# Minibinder contacts on a cyanobacterial TrkA C-terminal domain

The binder covered a stretch of β-sheet and its adjoining loops on a TrkA C-terminal domain-containing protein from Cyanobacteriota. Leucine, isoleucine, methionine and proline made up much of this surface, with polar and charged residues alongside. All structures and changes in binding described here were predicted by computation, and none was measured.

Target sequence: MLENHKLVDPSLVSVLILPNSSYCGISLNDIKIPEKCTLMGLLREGQIIPVKDNPTIYPEDYILAIAIHPMMVPALKVTLKKTRPCYYSLNDCLLEA

Starting binder sequence: QSEEELLKKLEKMFRKNPKIAKLLFEAMFPEFFEKFKEKKEITKKDYSRFLRTIIKVYKKIMKIIKKQ

Modelled complex:
Amino acid sequence: MLENHKLVDPSLVSVLILPNSSYCGISLNDIKIPEKCTLMGLLREGQIIPVKDNPTIYPEDYILAIAIHPMMVPALKVTLKKTRPCYYSLNDCLLEA
Amino acid sequence: QSEEELLKKLEKMFRKNPKIAKLLFEAMFPEFFEKFKEKKEITKKDYSRFLRTIIKVYKKIMKIIKKQ
Repeated sequence: MLENHKLVDPSLVSVLILPNSSYCGISLNDIKIPEKCTLMGLLREGQIIPVKDNPTIYPEDYILAIAIHPMMVPALKVTLKKTRPCYYSLNDCLLEA
Repeated sequence: QSEEELLKKLEKMFRKNPKIAKLLFEAMFPEFFEKFKEKKEITKKDYSRFLRTIIKVYKKIMKIIKKQ
């Protein structure tokens, strides 16, 4: 709708990264998120690693992001919660038996 | 509730967790500023809403840290 006519409350989205996350092993600045959303950083062991440090994402990290409009929250959550198939080894792709 | 209460909570936030507070402002201020440029006017209510939102996000982050 015309959300630009009203100021909406930006919302924090936090997603715990599990080992099967599509983002495990990827640098934070390389992930793609919907427009009107911005990355804040990673929360790791009680510390925030800012997006400018471009940390590699590991399991047990929380990705912290801000959805400027509440209607973007579902899309942002779906994006950050993407998971991989059970196997994703490059060798498996080349040597699949 | 009041602007003074909001500012005191914000000051406490910056004293207790300055790294988190700085990161929150860096993440949220440009998006709010873009909205204000579209309107060409920033009211006290707009600032209060922004400050309340920052404090709300800060509290959610502290809950996550508490869970570890």

The 68-residue binder met the target through its second and third helices. Helix 2 lay over target M40, I48, P50, I66 and I68, while helix 3 ran from the target's V8–P10 loop toward L12 and L43. Each variant was made from the current lead, meaning the best design so far, and compared with it. Mutations always refer to the binder.

## The target's V8 loop, M40 and L12

R49F replaced a helix 3 arginine that rested against target V8. Predicted binding was essentially unchanged, and the starting design remained the current lead. The phenylalanine also lay against V8, suggesting that a ring offered this valine little more than the aliphatic part of the arginine had.

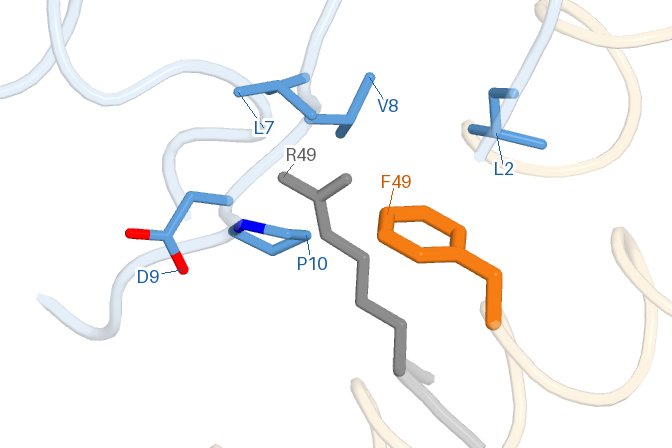
R49F is shown with the old side chain in gray, the new one in orange, and target L2, L7, V8, D9 and P10 in blue. Throughout, dashed lines are the polar contacts of just the one model drawn; the text follows the consensus of the predictions, so the two can differ.

In helix 2, L24F put an aromatic ring in place of a leucine that touched target M40. The modelled interaction got weaker, and the mutation was dropped. No reliable bound arrangement emerged, but the space beside the methionine may have been too tight for a rigid ring.

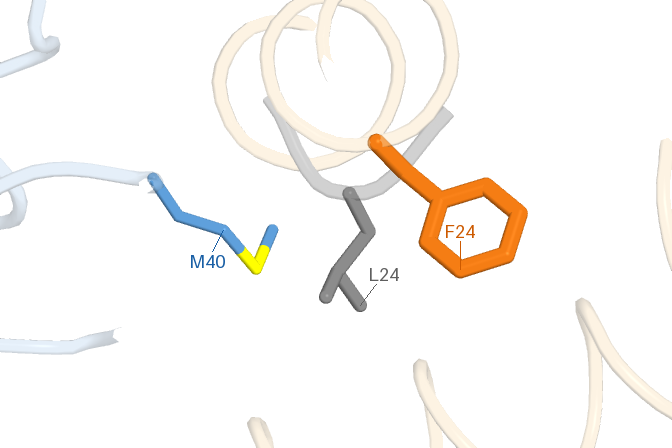
L24F is shown beside target M40.

K60F exchanged a helix 3 lysine, which lay along target L12, for phenylalanine. This was predicted to impair binding and was not kept. The variant could not be placed with confidence. Lysine can lay its carbon chain on a leucine while keeping its charge in water, a combination that the ring may have failed to replace.

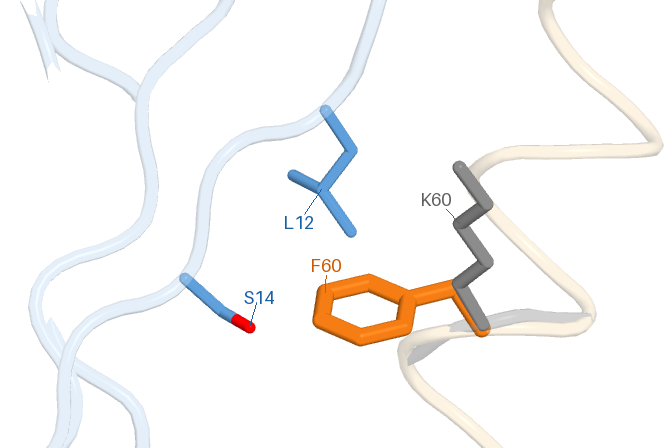
K60F is overlaid on the earlier design's pose, near target L12 and S14.

A27L enlarged a helix 2 alanine in contact with target M40. It was expected to neither help nor hurt, so alanine stayed. The leucine still reached only M40, and its extra bulk apparently found nothing further to cover.

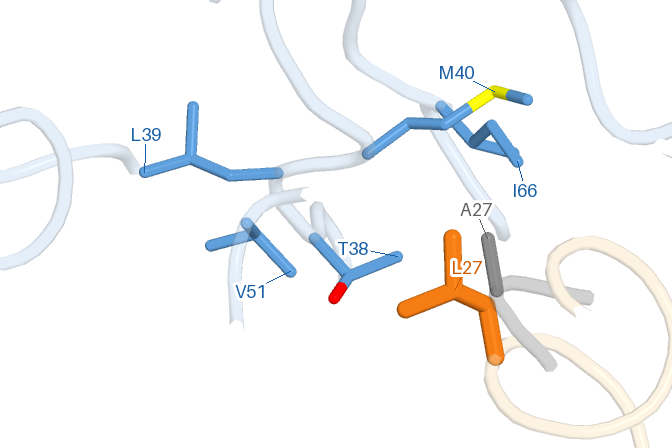
A27L is shown among target T38, L39, M40, V51 and I66.

F36G removed a helix 2 side chain that had no consistent contact with the target. The mutation was expected to hurt binding and was discarded. The variant's position on the target was uncertain. Glycine favors helices poorly, and losing the ring may also have loosened the binder's own packing.

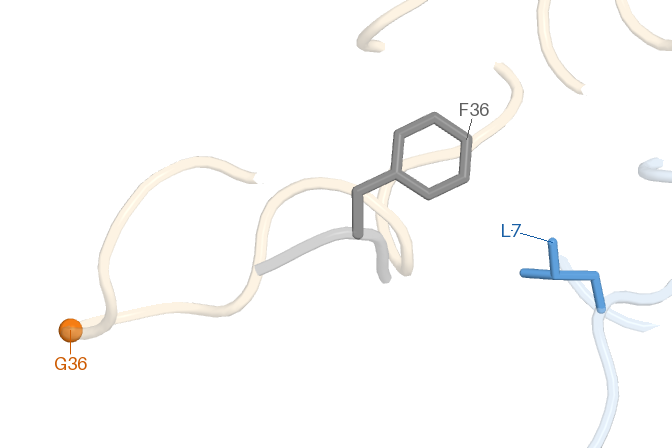
F36G is superimposed on the earlier design's pose, with target L7.

K60M gave the lysine beside target L12 a flexible, uncharged replacement. The modelled interaction weakened, and lysine was retained. There was no dependable pose to inspect. Because methionine and phenylalanine both fared worse, loss of the charged amine was a likelier common cause than ring shape.

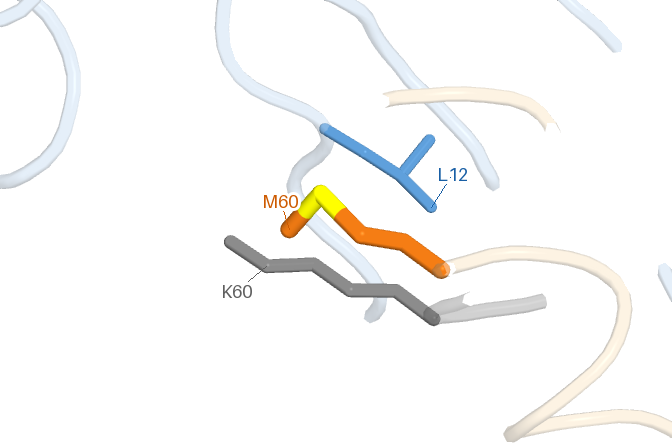
K60M is shown next to target L12.

## The target's sheet and its margins

E31N shortened and neutralized a helix 2 glutamate that leaned on target I68. Predicted binding stayed about level, and the current lead was unchanged. The asparagine kept the I68 contact and formed a hydrogen bond to target T38, which may have done little more than replace bonds to water.

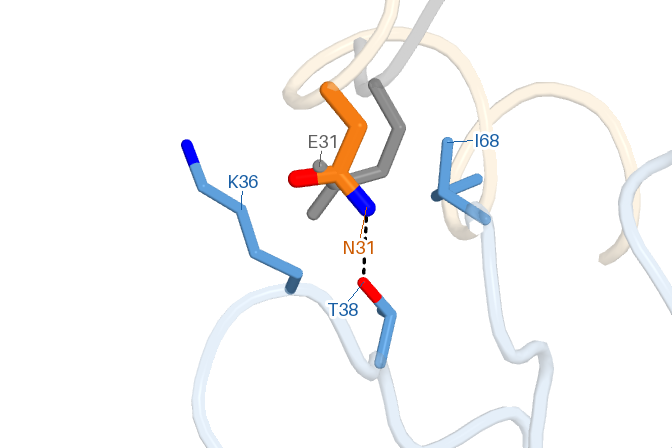
E31N is shown with target K36, T38 and I68.

K56P placed proline in helix 3, where the lysine had formed a salt bridge with target D9. The change was predicted to impair binding and was set aside. Its contacts could not be assigned reliably. Proline cannot supply the charge and also lacks the backbone hydrogen that a helix needs, so distortion of helix 3 was a plausible cause.

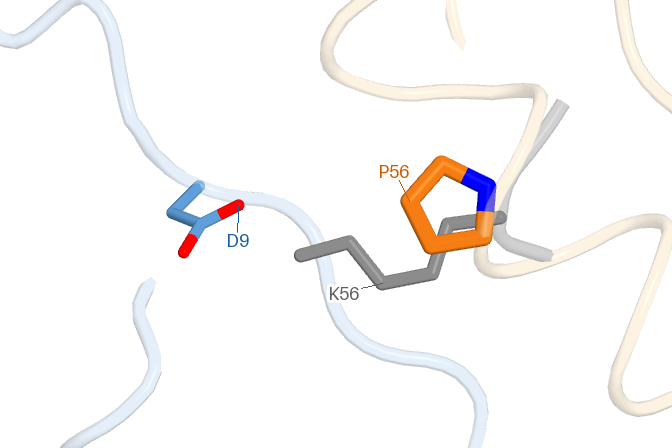
K56P is shown near target D9.

L24K introduced a charge at the leucine that sat on target M40. The modelled interaction became weaker, and leucine was kept. Although the complex was too uncertain to interpret, burying an amine against methionine would probably be costly. Together with L24F, this suggested a need for both nonpolar character and a leucine-like shape.

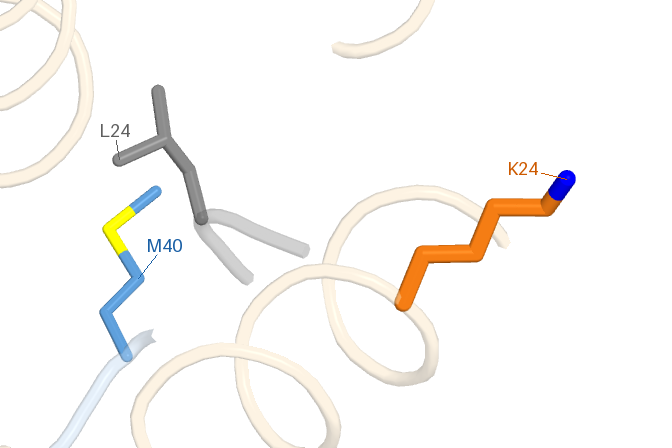
L24K is laid onto the earlier design's pose beside target M40.

K19E reversed the charge of a helix 2 lysine that was hydrogen-bonded to the backbone of target I48. It made little difference to predicted binding and was not adopted. The glutamate had no lasting target contact, and binder K22 no longer sat near the like charge of target K52. Relief of that repulsion may have offset the lost bond, or both may have mattered little.

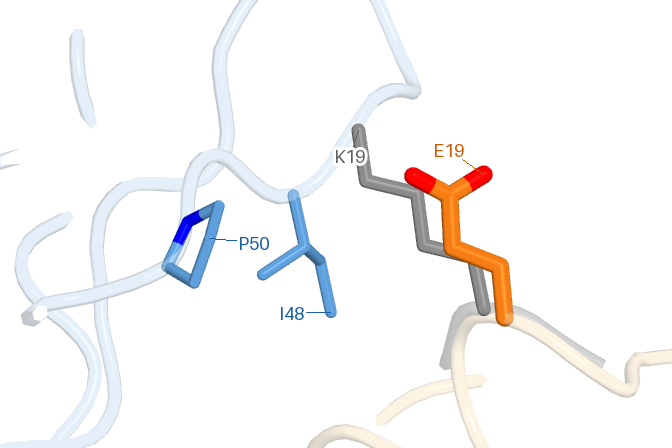
K19E is shown with target I48 and P50.

Near the end of helix 3, I64S substituted a small polar residue for an isoleucine that covered target L43. This variant was expected to bind more weakly and went no further. No trustworthy pose was obtained, but serine would probably leave much of the leucine uncovered.

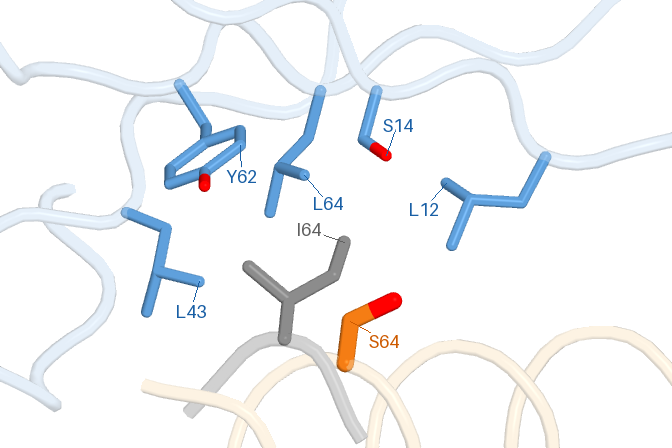
I64S is shown among target L12, S14, L43, Y62 and L64.

E31K swapped the glutamate beside target I68 for a positive residue. The modelled interaction held steady, leaving the current lead in place. The lysine touched target T38 and I68, and binder K22 again lay away from target K52. With negative, neutral and positive polar residues performing alike, the sign of the charge seemed unimportant here.

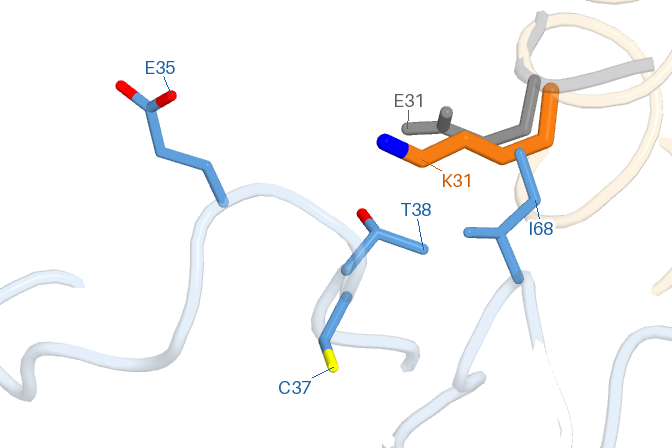
E31K is shown with target E35, C37, T38 and I68.

R49Y brought tyrosine to the arginine site against target V8. No appreciable change in binding was predicted, and arginine stayed. The bound arrangement was uncertain, so contacts could not explain the result, although it agreed with R49F in suggesting a tolerant position.

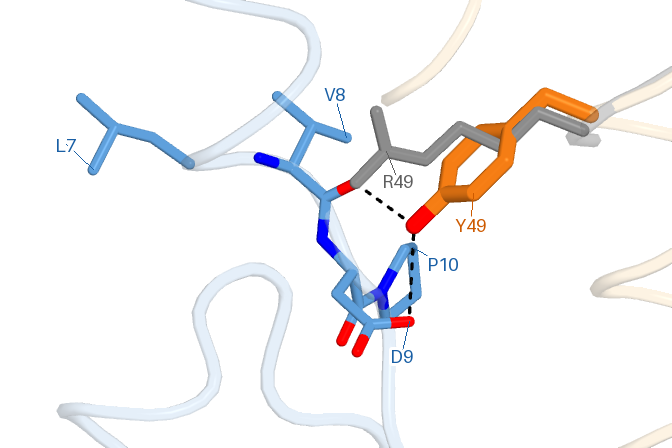
R49Y is shown beside target L7, V8, D9 and P10.

I20Y replaced a helix 2 isoleucine nestled against target I48. Binding was predicted to suffer, and the starting design remained the current lead. The variant had no well-defined placement. A long ring with a polar tip may have fitted poorly where the branched aliphatic side chains had met.

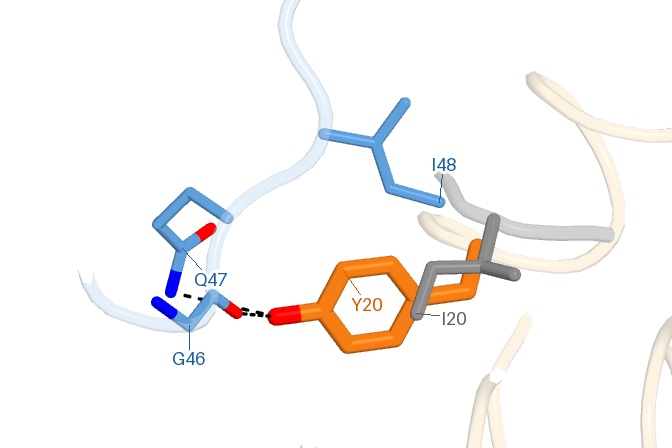
I20Y is shown with target G46, Q47 and I48.

## The nonpolar surface around target L12, M40 and I66

V57F enlarged a helix 3 valine whose only target partner was L12. The modelled interaction got much stronger, and this variant became the current lead. The ring kept L12 and extended to target P10, S11 and I66, probably filling space between loop and sheet that valine could not reach. Binder K19 also gained packing against target I48, and binder I61 against target L43, while binder K22 moved clear of target K52. The salt bridge from binder K56 to target D9 was lost, which suggested that it was dispensable and that K56P had mainly disturbed the helix.

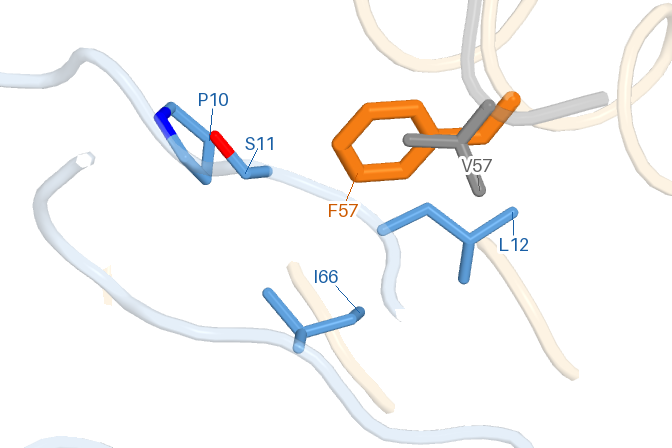
V57F is shown among target P10, S11, L12 and I66.

On the V57F background, L23V shortened a helix 2 leucine that spanned target M40, I48 and P50. It was predicted to improve binding and was carried forward. The valine retained I48 and P50, but binder E31 slipped away from target I68 and binder K22 returned to the vicinity of target K52. These contacts did not explain the gain, though a smaller residue may have let the helix settle more comfortably.

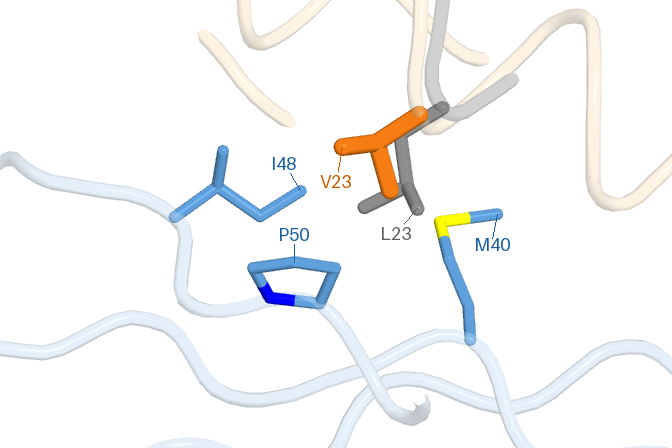
L23V is shown with target M40, I48 and P50.

E31I was made in the L23V/V57F design, where the glutamate only grazed target T38 and I68. The mutation was expected to help binding and joined the current lead. The isoleucine fitted against target I66 and I68. Elsewhere, binder K35 and R49 gained hydrogen bonds to the backbones of target V8 and L7, respectively, and R49 also met target D9. A branched nonpolar residue probably suited the target's isoleucines better than asparagine or lysine had, although those were tried in the starting design.

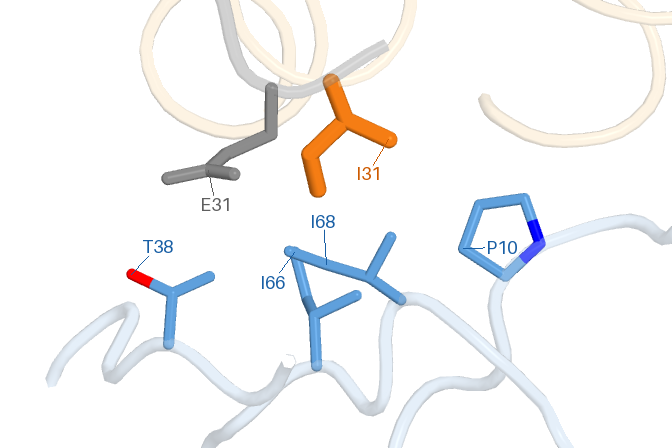
E31I is shown near target P10, T38, I66 and I68.

I61V trimmed a helix 3 isoleucine that by then contacted target L12, L43 and L64. Predicted binding was about the same, and isoleucine was retained. The valine touched only L43, and binder V23 lost a contact with target M40 that was present in the current lead. The contacts left it unclear why these losses cost so little.

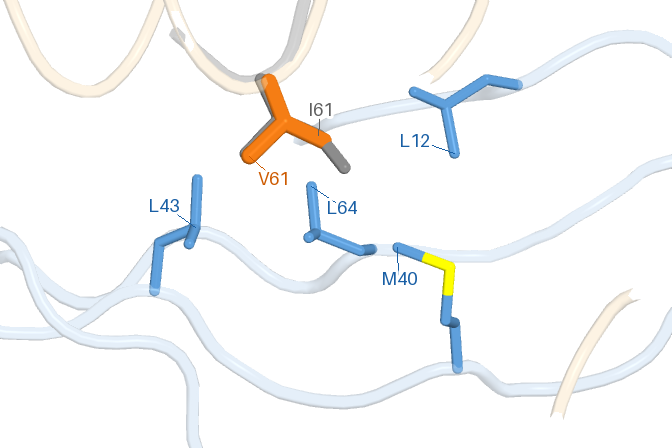
I61V is shown among target L12, M40, L43 and L64.

## The whole interface

The best design was L23V/E31I/V57F. It was predicted to bind far better than the starting design, and its interface was modelled with confidence.

Final binder sequence: QSEEELLKKLEKMFRKNPKIAKVLFEAMFPIFFEKFKEKKEITKKDYSRFLRTIIKFYKKIMKIIKKQ

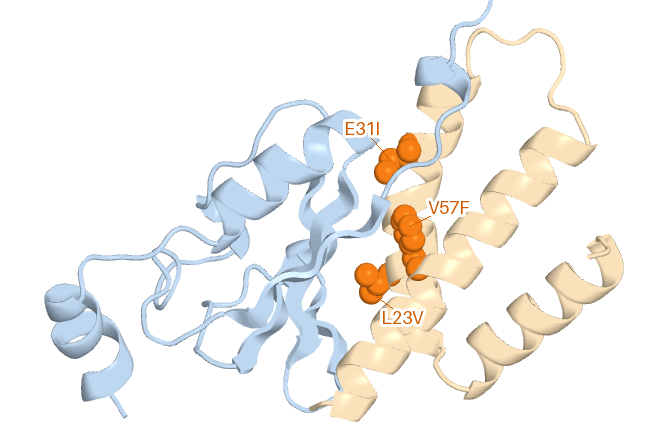
The final complex is shown with the target in pale blue, the binder in pale orange and the L23V/E31I/V57F side chains as orange spheres.

The predictions favored nonpolar side chains sized to each part of the target's sheet. The largest gain came from phenylalanine at binder position 57, bridging target P10, L12 and I66. Isoleucine was favored at position 31 against target I66 and I68, and valine over leucine at position 23 beside target I48. Binder I20, L24 and I64, facing target I48, M40 and L43 respectively, were best left as medium-sized aliphatic residues.

Not every site favored a hydrophobic residue. Binder position 60 did best as lysine, which in the final model both lay along target L12 and hydrogen-bonded to its backbone. Positions 19, 27, 49 and 61 tolerated the replacements tried without predicted benefit. Within the binder, the predictions argued against aromatic rings at 20 and 24, charge at 24, a small polar residue at 64, nonpolar replacements at 60, and helix-disrupting residues such as glycine at 36 or proline at 56.